Scientist: The target is a DUF5405 domain-containing protein: MLNMKVLDYRITSDSSQVIVNKARRNQDGEISTLIDKEGNKKESQSLVGYYGNLSKALVAIQRDYVLSEGVMVETIKDYKETLETITTTLENELDLKEDFK

The starting nanobody, numbered sequentially along its chain, is: QGQLVESGGGLVQPGGSLRLSCADAGDNFSIFPMAWYRQAPGKERELVARILTPSSIYYADFVKGRFTISRDNAKSTLYLQMNSLKPEDTAMYYCAREGLVGYSVLYWGQGTRVTVSA

Structure prediction before any mutation:
């Protein structure tokens, strides 16, 4: 079963799918937390989507992240270059280059 | 691989302030999380603060309200404003560029020493 963190994204799985959630943040920029029914502190998260495999989940994360406030994109060329950089960085950190072929 | 250079450490009295800076010579500064860690003598290195964007920040519990992390992407520079300093804040402070997966540290700076004593 998957349990991975990529930036604010949380990648998990059930028997059928890869699930991507994103940690919610307060106005102060800190990750929001909840107390579950067992008394444990956990992250407040929003659903990003369900995907058939890890590679599709990662592509969705990469595309969502490139449009984020911290990434400056002013031209179509900047968008492509930034996306390629994010993709390459993730592939290197995850050692998953074969998964993107 | 980039190189991080910290500055701004020094000796300060309890209640005082310091502003740490970290210049990152690595490419693509803006897409990476940046963090400050500290290590006091005889203790393990611990996370102080982490920033991805101005709206995506983490502070360790011991910091609450006293330190402010910020970054200037145009200058490829990370900052830590440290106020209301206490003797227990005495440590080497390290800048770190973190990866996209699990916030694993990609590389460290050499550190800048902060000493808080009367």
């Amino acid at each position: 079963m998957l349990n991975m963190k990529v930036l604010d994204y949380r990648i998990t799985s059930d028997s059928s799918q890869v699930i991507v959630n994103k940690a919610r943040r307060n106005q102060d920029g800190e990750i929001s937390t909840l107390i579950d029914k067992e008394g444990n502190k956990k992250e407040s998260q929003s659903l990003v989507g369900y995907y058939g495999n890890l590679s599709k989940a990662l592509v969705a994360i990469q595309r969502d992240y490139v449009l984020s406030e911290g990434v400056m994109v002013e031209t179509i060329k900047d968008y492509k270059e930034t996306l390629e950089t994010i993709t390459t960085t993730l592939e290197n950190e995850l050692d998953l280059k074969e998964d993107f072929k | 691989q980039g190189q991080l250079v910290e500055s701004g450490g020094g000796l300060v009295q309890p209640g005082g302030s310091l502003r740490l800076s970290c210049a990152d010579a690595g490419d693509n500064f803006s897409i990476f999380p940046m963090a400050w860690y500290r290590q006091a003598p005889g203790k393990e290195r611990e996370l102080v603060a982490r920033i991805l964007t101005p709206s995506s920040i983490y502070y360790a519990d011991f910091v609450k309200g006293r330190f402010t992390i910020s970054r200037d992407n145009a200058k490829s520079t990370l900052y830590l404003q440290m106020n209301s300093l206490k003797p227990e804040d005495t440590a080497m402070y390290y800048c770190a560029r973190e990866g996209l997966v699990g916030y694993s540290v990609l590389y460290w700076g050499q550190g800048t020493r902060v000493t808080v004593s009367a």

Colleague: The structures here are modeled, so read every effect on binding as a prediction, not a measurement.

Scientist: The first trial is S30R, in the binder's CDR1. How does it fare?

Colleague: It is predicted to improve binding. Serine only grazes target Y65 and G70, whereas arginine lies against V71, forms a salt bridge with D78 and hydrogen-bonds to T82. Its length and positive charge probably suit this acidic helix. R30 joins the parent sequence.

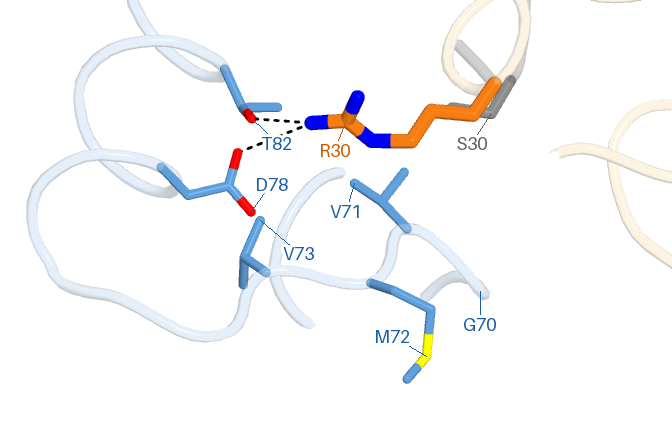
S30R near target V71, D78 and T82, with the old side chain gray, the new one orange and target residues blue. Dashes in these pictures mark polar contacts in a single prediction; some don't hold up in repeat predictions, and the text doesn't count them.

Scientist: What about S56D, in CDR2?

Colleague: That ranks far worse, so S56 stays. The serine rests against target R25 and hydrogen-bonds to it. Aspartate might seem a natural partner for arginine, but the variant has no reliable modeled pose, leaving the cause unclear.

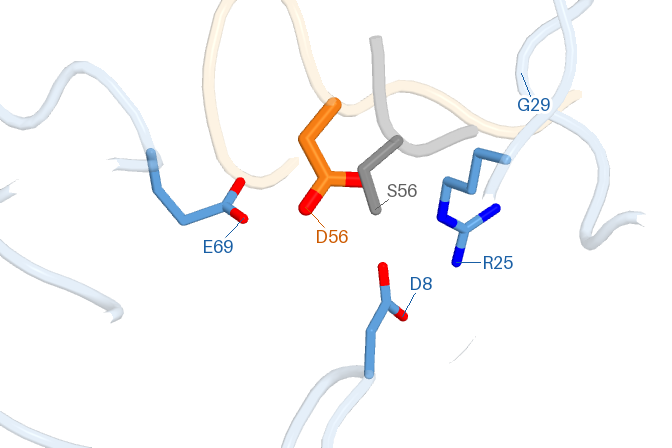
S56D with target D8, R25, G29 and E69.

Scientist: And Y103M, in CDR3?

Colleague: It is predicted to be deleterious, and Y103 is kept. Tyrosine sits against target L7 and hydrogen-bonds to D8, while methionine makes no lasting contact. The ring and its hydroxyl apparently offer a fit that a flexible, nonpolar chain cannot.

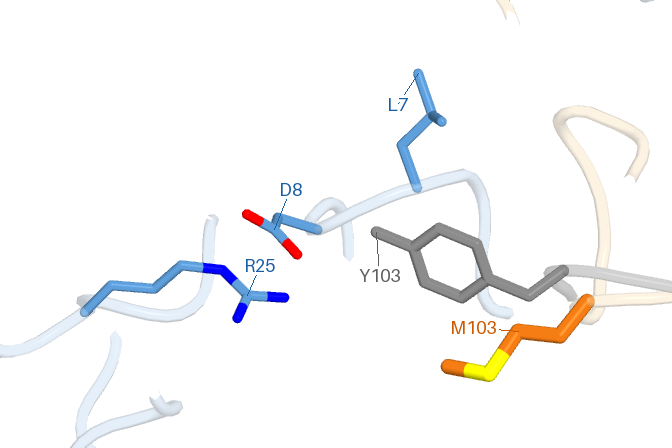
Y103M with target L7, D8 and R25.

Scientist: What does R30G do in CDR1?

Colleague: It is inferior by the score. Glycine gives up the contacts with target V71, D78 and T82 and merely brushes Y65. Binder I31 gains packing against target T85, and binder L100 against I86, but this seems too little to compensate. R30 remains.

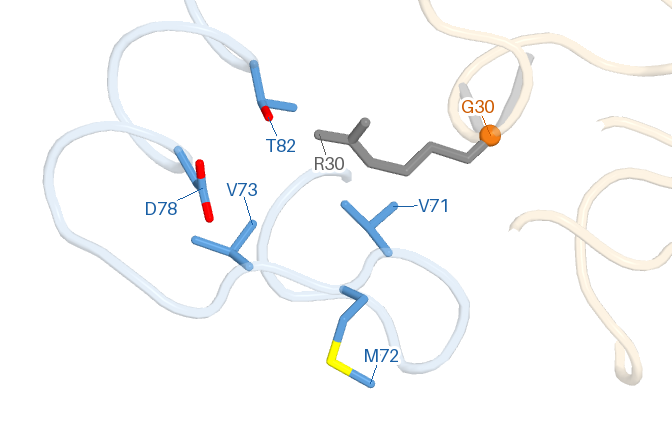
R30G with target V71, D78 and T82.

Scientist: How does the CDR3 swap G99S compare?

Colleague: It ranks worse and is dropped. Both residues make only glancing contact with target E93. Binder L100 gains packing against E93, while binder V101 loses it against target K97. These shifts don't clearly explain the result, though the loop may need glycine's backbone freedom.

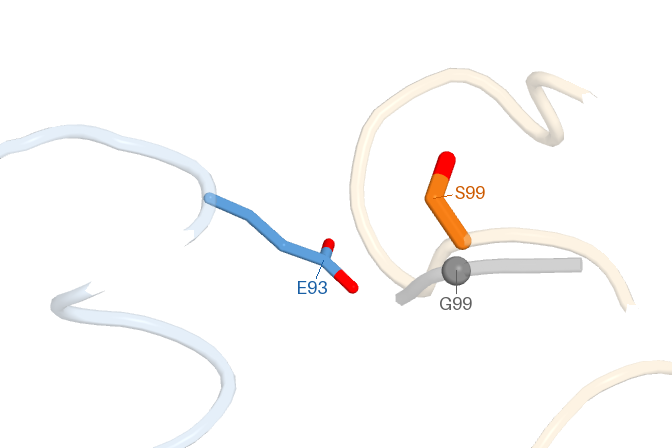
G99S beside target E93.

Scientist: And G99N at the same position?

Colleague: That is predicted to impair binding severely. Glycine hardly meets target E93, yet with asparagine the binder cannot be placed with confidence. A side chain here may disturb the loop's shape, and G99 stays.

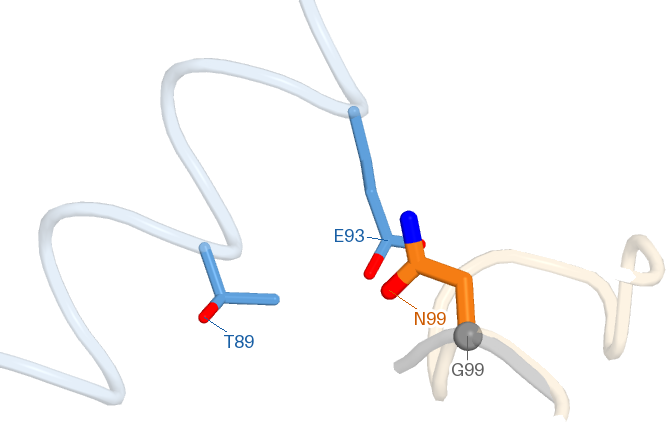
G99N laid onto the earlier design's pose, beside target E93.

Scientist: What happens with R30I+Y58E+L100H, a swap in each CDR?

Colleague: The combination is far inferior by the score, and none of it is kept. In the parent sequence, R30 pairs with target D78, and Y58 has no stable contact. Binder L100 nestles against target L7, T89 and L90, with backbone hydrogen bonds to L7 and E93. The variant has no dependable pose. Losing the salt bridge or putting polar histidine in a largely hydrophobic patch could each hurt, but the trial cannot separate the swaps.

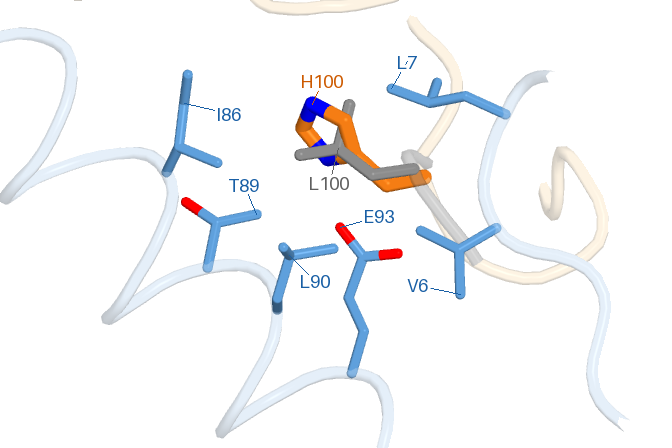
L100H with target V6, L7, I86, T89, L90 and E93.

Scientist: What is the outcome for G102E, in CDR3?

Colleague: It is predicted to be beneficial. Glutamate retains glycine's backbone-to-backbone hydrogen bond with K5, on a target strand, and adds packing against K5 and a further bond to its backbone. No salt bridge appears, so the gain may reflect a closer fit. Binder Y103 trades its hydrogen bond to target D8 for one to the L7 backbone, and binder I31 and L100 gain packing against T85 and I86, respectively. E102 is carried forward.

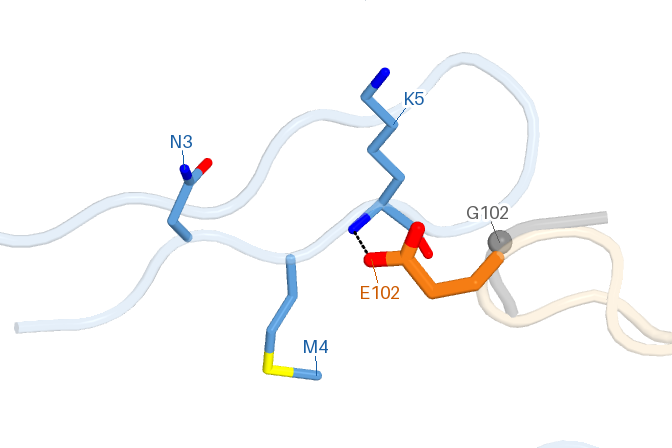
G102E with target N3, M4 and K5.

Scientist: Back in CDR2, how does S56Y do?

Colleague: It ranks far worse. Tyrosine leans on target D8 and R25 but lacks serine's hydrogen bond to R25. Binder R30 also loses a bond to the target's V71 backbone, and binder E102 loses one to the K5 backbone. The bulky ring may shift the whole binder. S56 is retained.

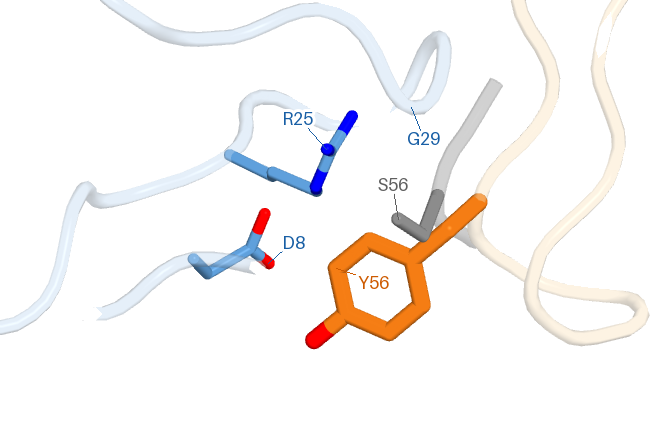
S56Y with target D8, R25 and G29.

Scientist: And L52P, in that same loop?

Colleague: The swap is predicted to impair binding, so L52 stays. Leucine lightly touches target L7 and Y65, and proline only skims Y65. Elsewhere, binder R30 loses its bond to the V71 backbone, and binder L106 its packing against target E93. Proline's constrained backbone may act indirectly by reshaping CDR2.

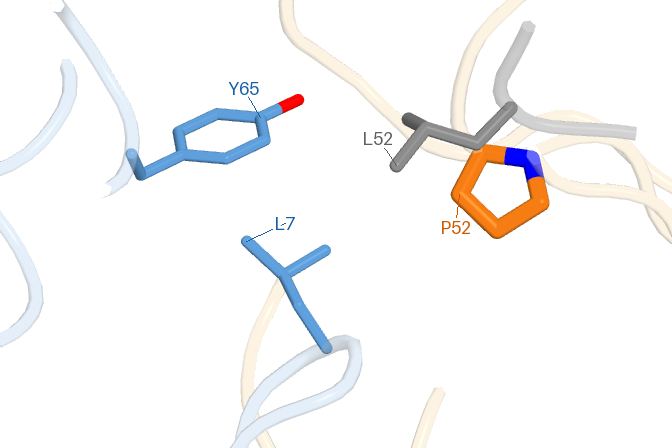
L52P with target L7 and Y65.

Scientist: What about I57V, also in CDR2?

Colleague: It is superior by the score, and V57 enters the parent sequence. Valine keeps the backbone pairing with target G29, packs against that residue and adds a hydrogen bond from its backbone to R25. Binder L100 and L106 lose packing against target I86 and E93, respectively. The shorter branched side chain may settle more easily against this target loop.

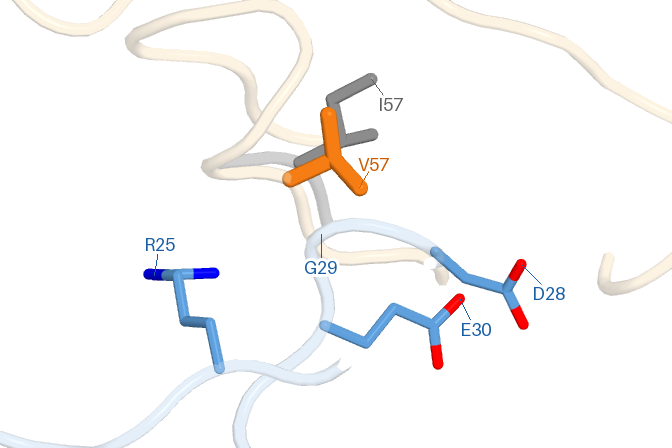
I57V with target R25, D28, G29 and E30.

Scientist: How does L100V turn out in CDR3?

Colleague: It is predicted to be deleterious, and L100 remains. Valine preserves the backbone bonds to target L7 and E93 and the packing against L7, T89 and L90. It even adds V6 and I86, while binder F32 reaches target T85. The contacts don't account for the decline.

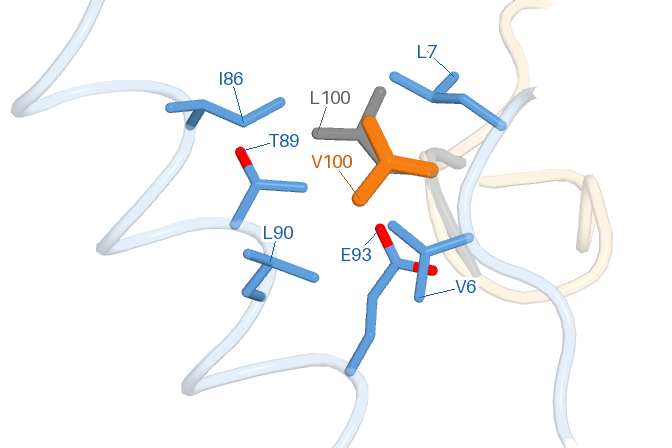
L100V with target V6, L7, I86, T89, L90 and E93.

Scientist: What does R30G do in the current parent sequence?

Colleague: Again it ranks worse. Arginine bonds to the target's V71 backbone and T82 and pairs with D78, whereas glycine holds no steady contact. Binder L100 regains packing against target I86, which apparently cannot replace those polar links. R30 is kept.

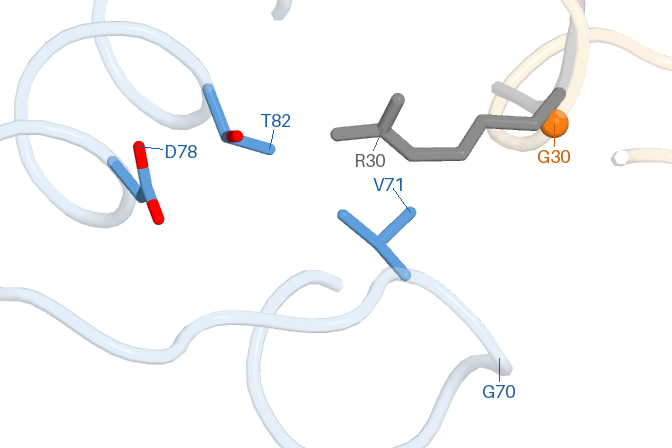
R30G with target G70, V71, D78 and T82.

Scientist: And P33M, further along CDR1?

Colleague: That is predicted to be strongly deleterious, so P33 stays. Proline rests on target L7, and the methionine variant yields no trustworthy pose. The compact, rigid ring may matter more than hydrophobicity alone.

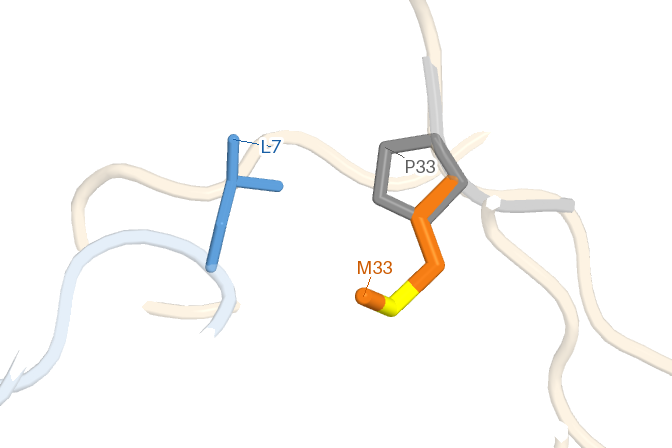
P33M laid onto the earlier design's pose, beside target L7.

Scientist: How does R30G+V57I+L100I fare, spanning the CDRs?

Colleague: It ranks far worse and is discarded. The swaps alter the residues facing target D78, the G29 loop and the L7 and L90 patch, and the variant's placement is too uncertain to describe new contacts. R30G is unfavorable alone and V57I undoes an earlier gain, so the effect of L100I is unknown.

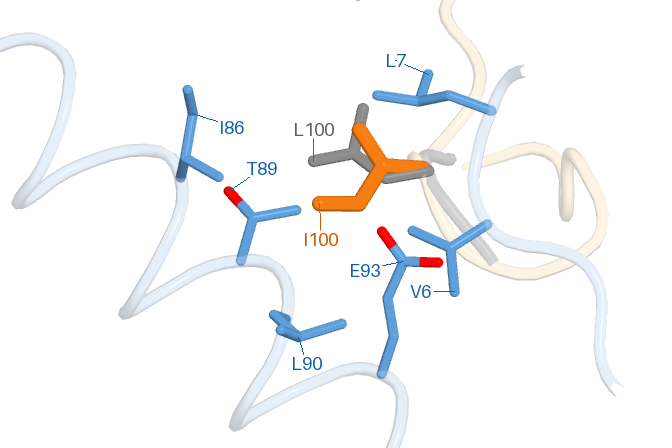
L100I with target V6, L7, I86, T89, L90 and E93.

Scientist: What about L52V+P54H+V57S, all in CDR2?

Colleague: Together they are inferior by the score, and the parent sequence stands. Binder position 52 goes from packing against target Y65 to brushing L7, R25 and Y65. Position 54 moves its faint contacts from target D28 and G29 to E69 and G70. Serine at 57 keeps the backbone bonds but loses the packing against G29. Binder Y103 regains its bond to target D8. Reduced packing is a plausible cause, though no swap is isolated.

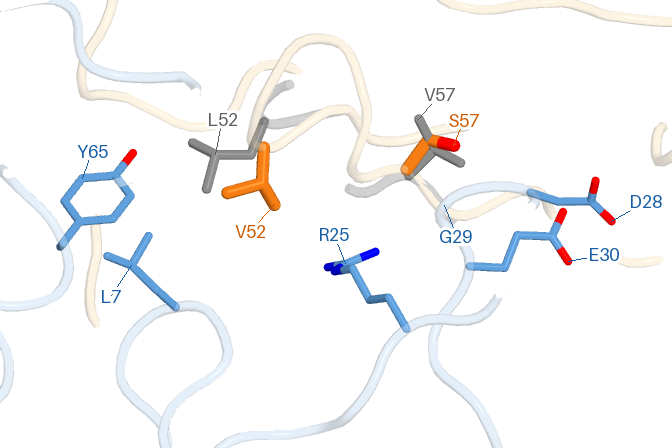
V57S and L52V with target L7, R25, G29 and Y65.

Scientist: How does G99S do in CDR3 of the present parent sequence?

Colleague: This time it is predicted to impair binding greatly. Serine now hydrogen-bonds to target E93, which glycine only grazes. Binder R30 gains a bond to the target's M72 backbone, and binder T53 one to E69. However, binder V101 loses its packing against E93, and binder I31 shifts from target T85 to T89. The new bonds may come at the cost of a strained loop. G99 is retained.

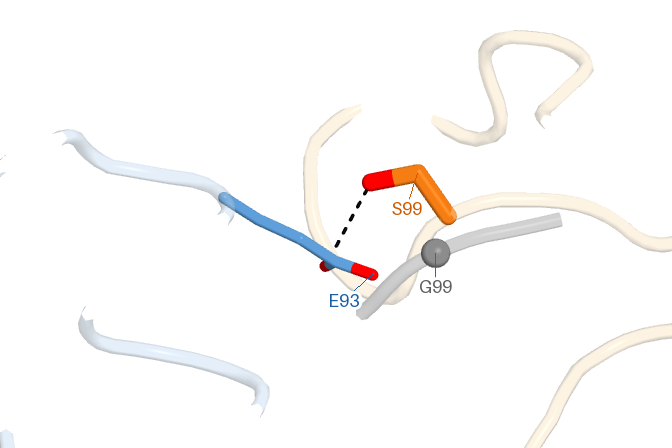
G99S next to target E93.

Scientist: And G99H?

Colleague: It is far inferior by the score, so glycine stays. In place of the light touch on target E93, there is no convincing pose to inspect. Serine, asparagine and histidine all rank below glycine, suggesting that the loop needs its flexibility or small size.

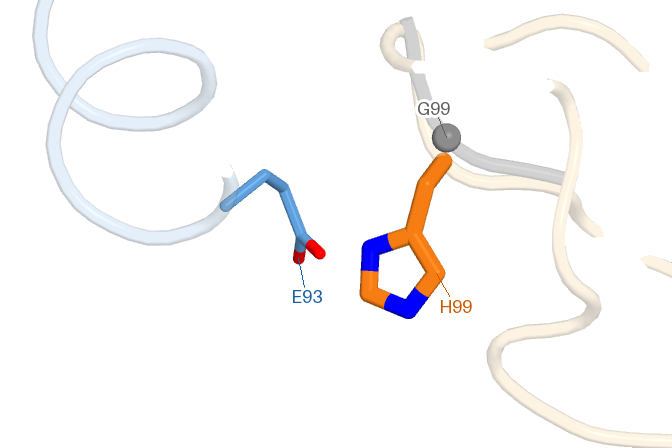
G99H beside target E93.

Scientist: What happens with N28R+S55R+Y58D, across CDR1 and CDR2?

Colleague: The set is predicted to improve binding and is carried forward. Binder R28 keeps asparagine's packing against target T85, adds packing against E81 and forms salt bridges with D78 and E81. Binder R55 pairs with target E69, which serine scarcely reaches. Binder D58 pairs with target R25, where tyrosine has no lasting contact. Binder F32 and L100 also gain packing against T85 and I86, respectively. Complementary charge probably helps, but no single swap can take the credit.

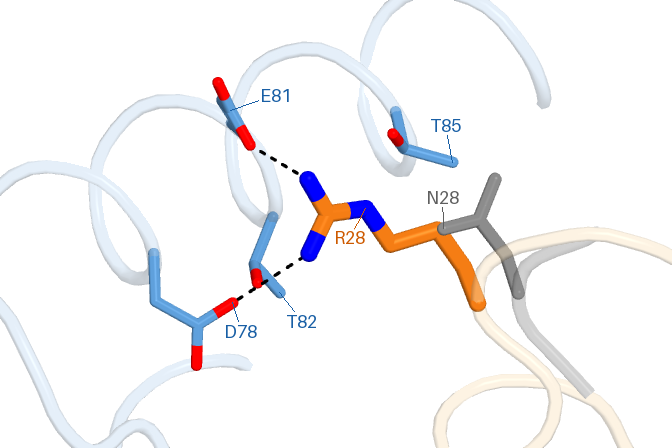
N28R with target D78, E81, T82 and T85.

Scientist: Which design is best overall?

Colleague: The one carrying N28R+S30R+S55R+I57V+Y58D+G102E. It ranks far better than the start, and its interface is predicted with confidence.

Its sequence is: QGQLVESGGGLVQPGGSLRLSCADAGDRFRIFPMAWYRQAPGKERELVARILTPRSVDYADFVKGRFTISRDNAKSTLYLQMNSLKPEDTAMYYCAREGLVEYSVLYWGQGTRVTVSA

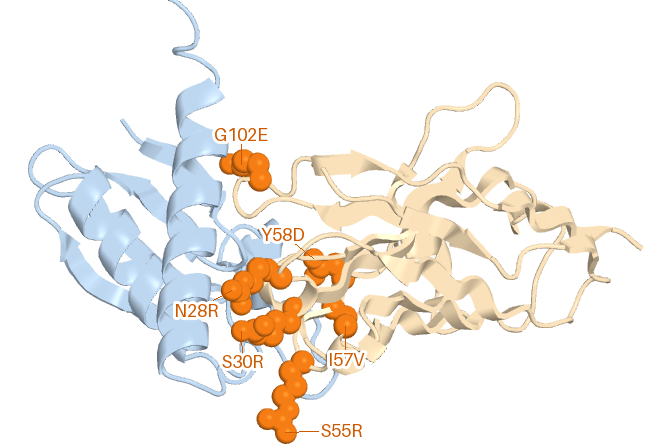
The whole final complex, with the target pale blue, the binder pale orange and side chains that differ from the start as orange spheres.

Scientist: So what does this target want from a binder?

Colleague: The predictions favor a hydrophobic center with matched charges around it. At the center, leucine at binder position 100 meets target L7, I86, T89 and L90. Binder P33 and Y103 also cover L7, while binder I31, F32 and V101 lie along the helical surface from T85 to L94. The CDR3 backbone bonds to target K5, L7 and E93, and glutamate at binder position 102 extends the contact with K5.

Among the charges, arginine at binder position 30, facing target D78, has the clearest support. Binder R28 facing D78 and E81, R55 facing E69, and D58 facing R25 are supported only as a group. Near target R25 and G29, the predictions favor a small serine at binder position 56 and valine at 57.

They disfavor replacing binder G99, stripping away the R30 side chain, and putting proline at 52, aspartate or tyrosine at 56, valine at 100, or methionine at 33 or 103. Added contacts alone do not ensure a better rank, and residues that appear to shape the loops are best preserved.